The target is the protein component of ribonuclease P from Helicobacter pylori, part of the enzyme that trims the 5′ ends of precursor tRNAs. The site spans several strands and their neighboring helices and loops, where aromatic and aliphatic side chains lie among many lysines.

Target sequence: MPDELRAEKSFPSKPYDSLKNKSEFDKVYQKGFKKHNPFFSLFVLDLSKEPPKEKEGFKDPLSCRLKDKKALYLLGLSVSKKVGNAVKRNLIKRRLRSLTLKHAALCQGLALVFVPRSDCYHLDFWALEKHFLEMLTSIKNYMNKALKGLKKGMTHTYAKQ

The binder is a 63-residue miniprotein with three helices.

Starting sequence: MLEDVDDEDMERLYRRDRRRFERLLRRLERRDPEYAARMARLAARGGNDAYGIMVGEAEEALA

Every complex described here is a computed model, and every binding outcome is a prediction drawn from such models.

The first mutant carries D49W, in binder helix 3, and scores far below the starting design. The aspartate lies against target F33, K34 and K35, with a backbone hydrogen bond to K34 and a salt bridge to K35. No reliable complex emerges with tryptophan, which removes the charge and may be too bulky here. The start remains the running best.

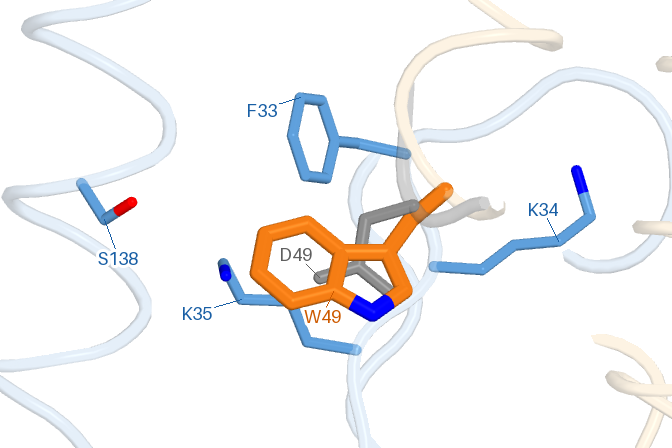
D49W is overlaid on the earlier pose near target F33, K34 and K35, with the old side chain gray, the new one orange and target residues blue. Here and below, any dashes link polar atoms that lie close in one sampled model; the text counts only contacts that most of the models share.

V5K, in the binder's opening loop, also scores far below the start. Valine makes a nonpolar contact with target V115, whereas the lysine mutant cannot be placed with confidence. A long, positive side chain is probably a poor match for a hydrophobic spot with basic neighbors.

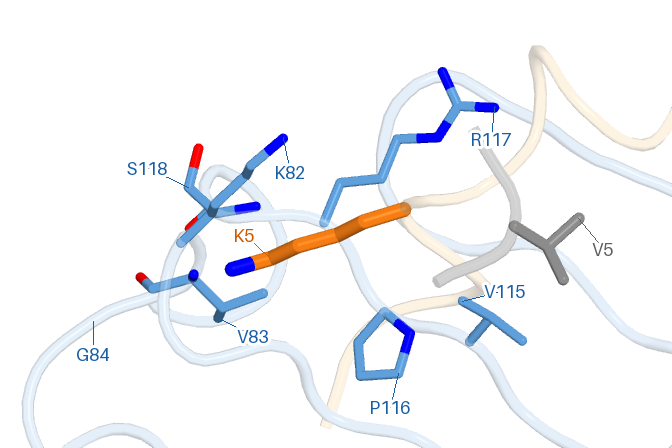
V5K is overlaid on the earlier pose near target K82, V115 and R117.

With E57L in helix 3, the binder scores above the start. Glutamate forms salt bridges with target K49 and K151 and touches L147; leucine gives these up and rests on target L150. Nonpolar packing may be worth more here than salt bridges, which must compete with water. This mutant becomes the running best.

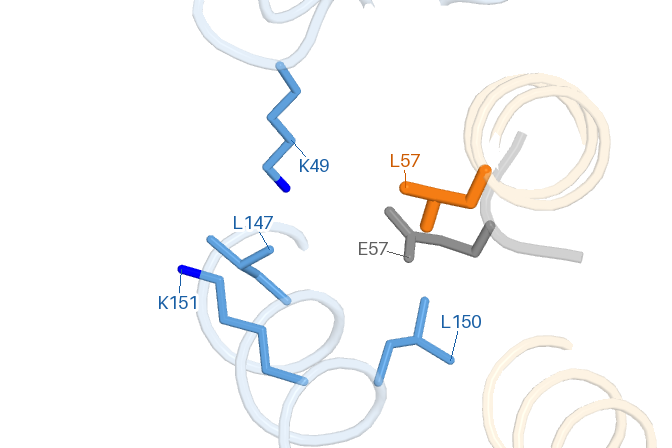
E57L is shown with target K49, L147, L150 and K151.

Adding D49E gives a mutant that scores above the running best, and the substitution is kept. Glutamate preserves the backbone hydrogen bond to target K34 and the salt bridge to K35, though it loses the contact with F33. No new contact explains the gain, but the extra methylene may let the charges pair more comfortably.

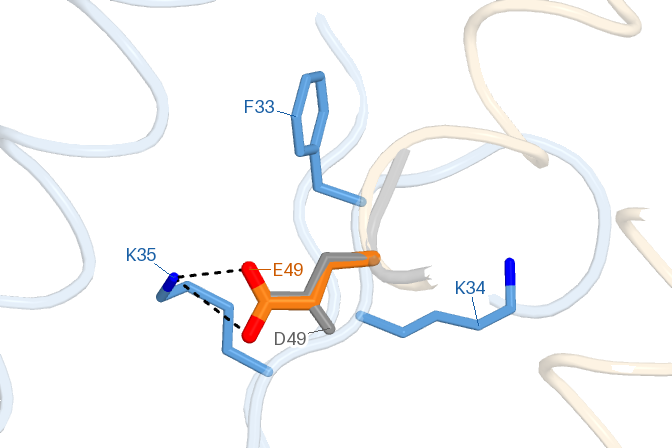
D49E is shown with target F33, K34 and K35.

In helix 1, L13M scores far below the running best. Leucine sits against target F43, and with methionine the model finds no dependable arrangement. Both residues are hydrophobic, so leucine's branched, less flexible shape may be what counts.

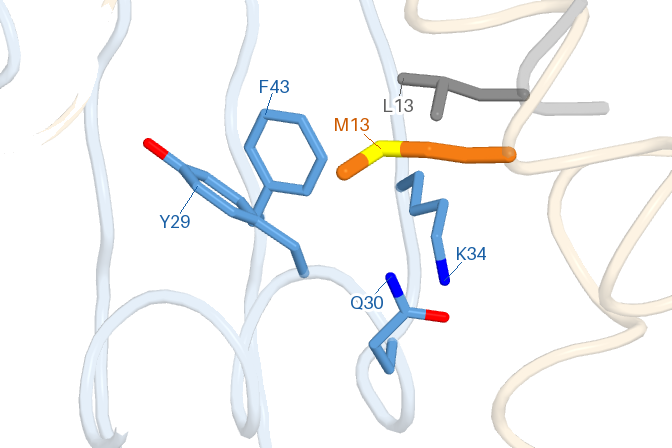
L13M appears beside target Y29, Q30, K34 and F43.

L57E restores the original glutamate and scores far below the running best. Leucine only grazes target K49 and L150 at this stage, yet replacing it leaves the binder's placement uncertain. Such light contacts do not explain the size of the drop, but its direction agrees with the earlier comparison, and L57 stays.

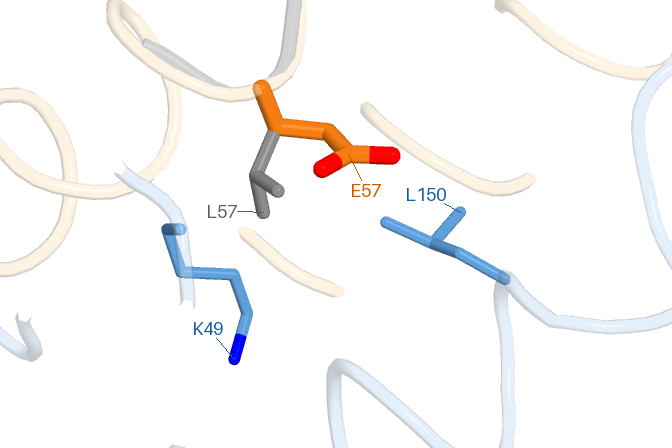
L57E is overlaid on the earlier pose near target K49 and L150.

The next mutant, I53Y in helix 3, scores above the running best and takes its place. Isoleucine contacts target F33 and M143 and shares a backbone hydrogen bond with K31. Tyrosine loses that bond but keeps both packing partners and adds target Y142 and A146. Its ring probably covers more of this hydrophobic patch between strand and helix.

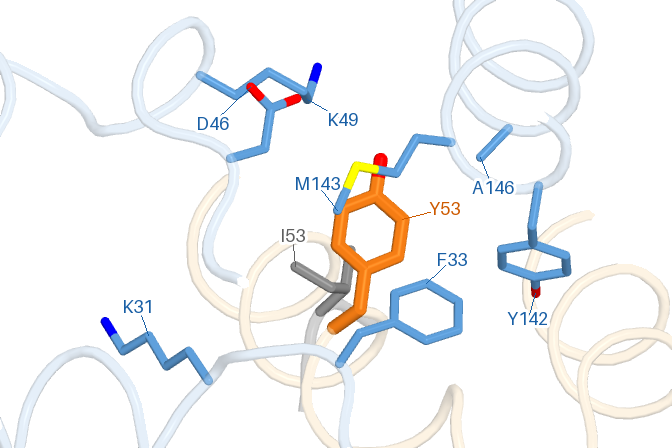
I53Y is shown with target K31, F33, Y142, M143 and A146.

Y35F, in helix 2, scores about level with the running best and is not adopted. Either ring lies against target L150, G153 and M154, suggesting that the hydroxyl adds little. Elsewhere, binder E49 gains a contact with target F33, while binder L2 loses a hydrogen bond to target Y29.

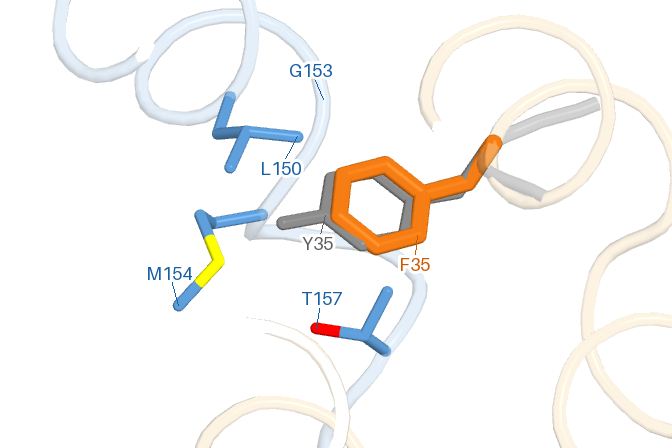
Y35F appears beside target L150, G153 and M154.

The helix 1 substitution Y14M scores below the running best. Tyrosine touches target K34 and H36 and hydrogen-bonds to the K34 backbone, while methionine retains only the packing against K34. Losing the ring and its hydrogen bond plausibly explains the decline, although binder R38 also loses its bond to target G149, and binder Y53 its contact with target A146.

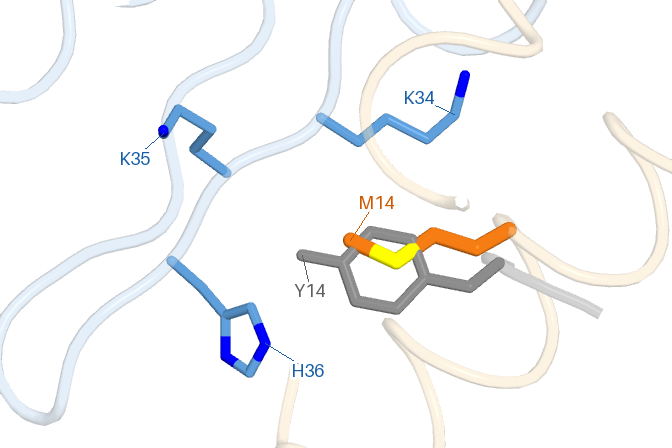
Y14M is shown with target K34, K35 and H36.

With Y53D, the design scores far below the running best. The ring that spans target F33, Y142, M143 and A146 gives way to a short carboxylate, and no convincing complex results. Aspartate would cover little of the patch, and burying its charge there is likely to be costly.

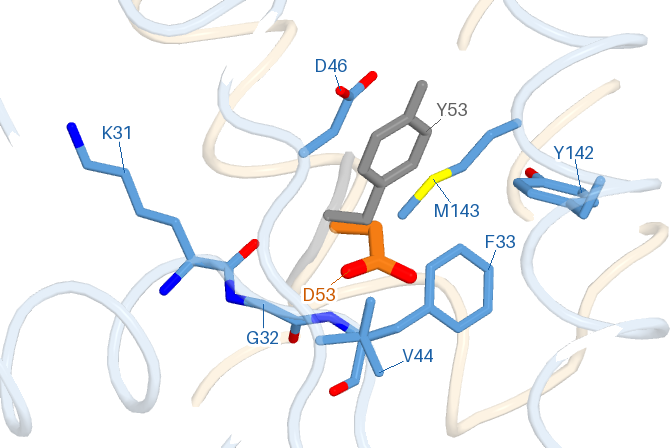
Y53D is overlaid on the earlier pose near target F33, Y142 and M143.

One position earlier in helix 3, G52A scores far below the running best as well. Glycine only brushes target Q30, K31, G32 and K34, but adding a methyl group leaves the binder without a trustworthy placement. Alanine usually suits a helix better than glycine does, so the likelier problem is a lack of room against the target.

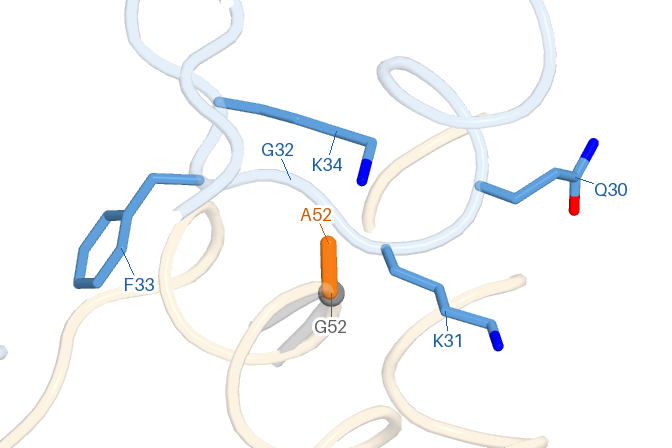
G52A is overlaid on the earlier pose near target Q30, K31, G32 and K34.

Back in the opening loop, L2M scores far below the running best. Methionine still contacts target Y29 and F43, but the hydrogen bonds from leucine's backbone to target Y29 and S78 disappear. Binder M1, E3 and M10 also lose their respective contacts with target F25, S80 and F43. The pattern suggests that leucine seats the loop and so supports its neighbors.

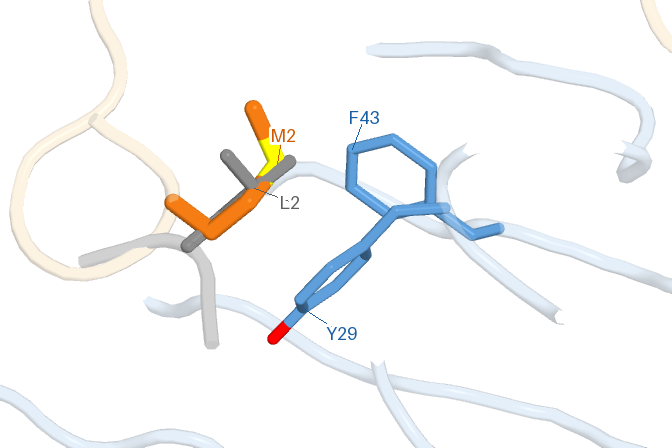
L2M is shown with target Y29 and F43.

The G52L mutant scores far below the running best. Where glycine skims the target around K31 and G32, leucine yields no well-defined complex. As with alanine, the added side chain may keep helix 3 from approaching closely.

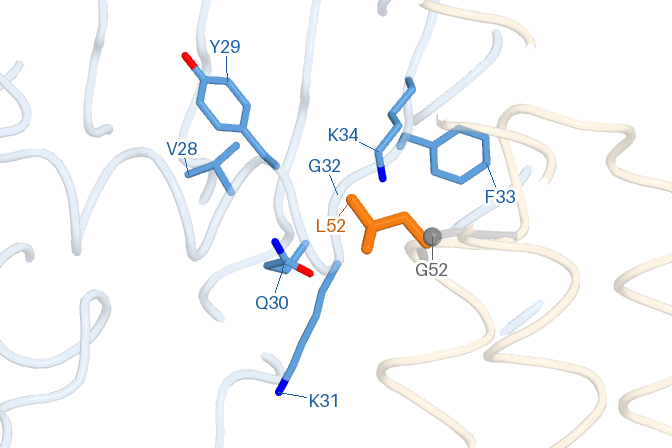
G52L is overlaid on the earlier pose near target residues V28 through K34.

Y53R likewise scores far below the running best. Tyrosine's packing across target F33, Y142, M143 and A146 gives way to an arrangement too uncertain to interpret. With both aspartate and arginine faring poorly, the patch appears to prefer an uncharged side chain.

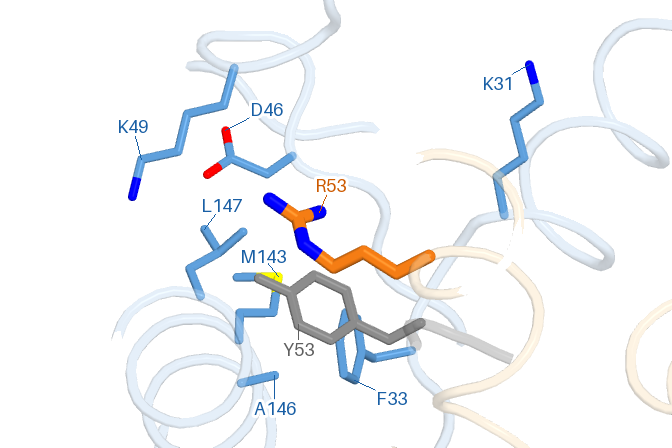
Y53R appears beside target F33, D46, K49, M143 and A146.

With G52Q, the binder scores far below the running best. Glutamine presses on target K31 and G32, which glycine hardly reaches, and new contacts form elsewhere with target H36 and M154. However, binder D7, R16 and E49 lose their respective hydrogen bonds to target H36, Y29 and K34. Making room for the side chain seems to shift the binder, so added contacts need not mean a better fit.

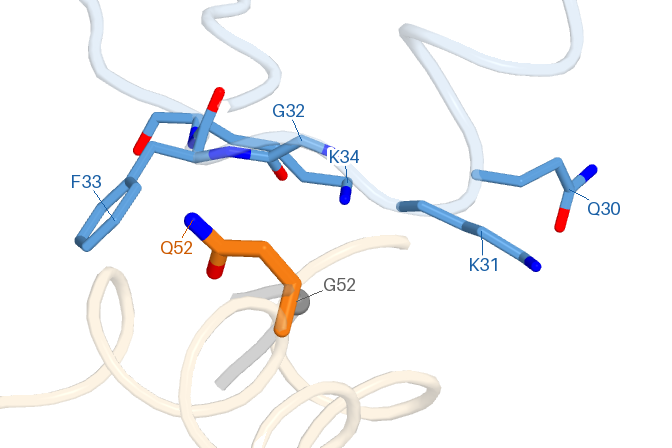
G52Q is shown with target Q30, K31, G32 and K34.

D6Q, in the loop just before helix 1, scores on a par with the running best and is not carried forward. Aspartate and glutamine both make only glancing contact with target R117. Binder L28 and D32 gain contacts with target M154, and D32 a hydrogen bond to the target T155 backbone, without evident benefit.

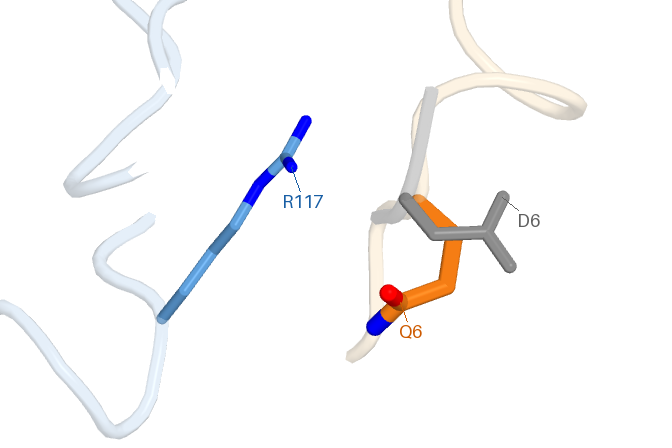
D6Q is shown with target R117.

D6G scores about the same as the running best, which stays in place. Glycine, like aspartate, scarcely meets target R117, and new contacts elsewhere with target S41 and M154 bring no clear gain. The side chain at binder position 6 seems to matter little.

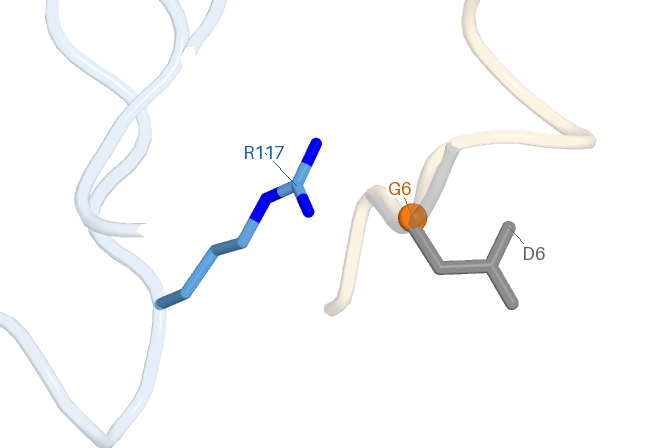
D6G is shown with target R117.

The best design overall combines D49E, I53Y and E57L, and it scores far above the start, with a confidently predicted interface.

Final sequence: MLEDVDDEDMERLYRRDRRRFERLLRRLERRDPEYAARMARLAARGGNEAYGYMVGLAEEALA

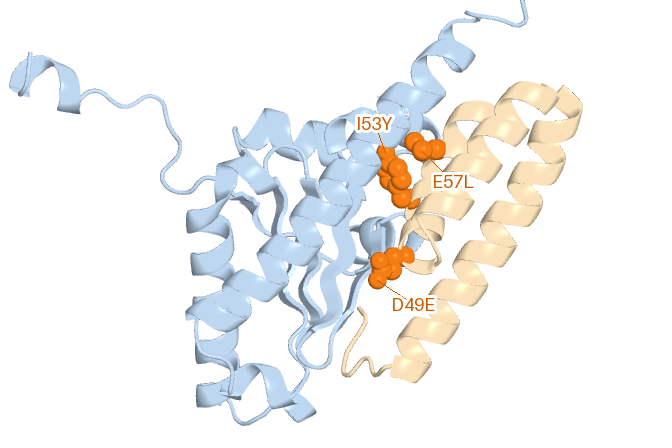
The final complex is shown with the target pale blue, the binder pale orange and the side chains from D49E, I53Y and E57L as orange spheres.

Against this target, the predictions favor a binder whose helix 3 fits closely and matches the local chemistry. That means glutamate at 49 to pair with target K35, glycine at 52, tyrosine at 53 across target F33, Y142, M143 and A146, and leucine in preference to glutamate at 57.

Toward the binder's N terminus, they favor leucines at 2 and 13 against target F43, valine at 5 against target V115, and tyrosine at 14 beside target K34 and H36. Binder D4, D7 and D17 form modeled salt bridges with target K82, R117 and K34, respectively, though no mutant tests them. There is more freedom at binder position 35, where either tyrosine or phenylalanine serves, and at position 6.

The changes predicted to weaken binding are a side chain at binder position 52, a charge at 53, lysine at 5, tryptophan at 49, and methionine at 2, 13 or 14. At these last three positions, hydrophobicity alone appears insufficient, and the predictions favor keeping the side chain's shape and the hydrogen bonds around it.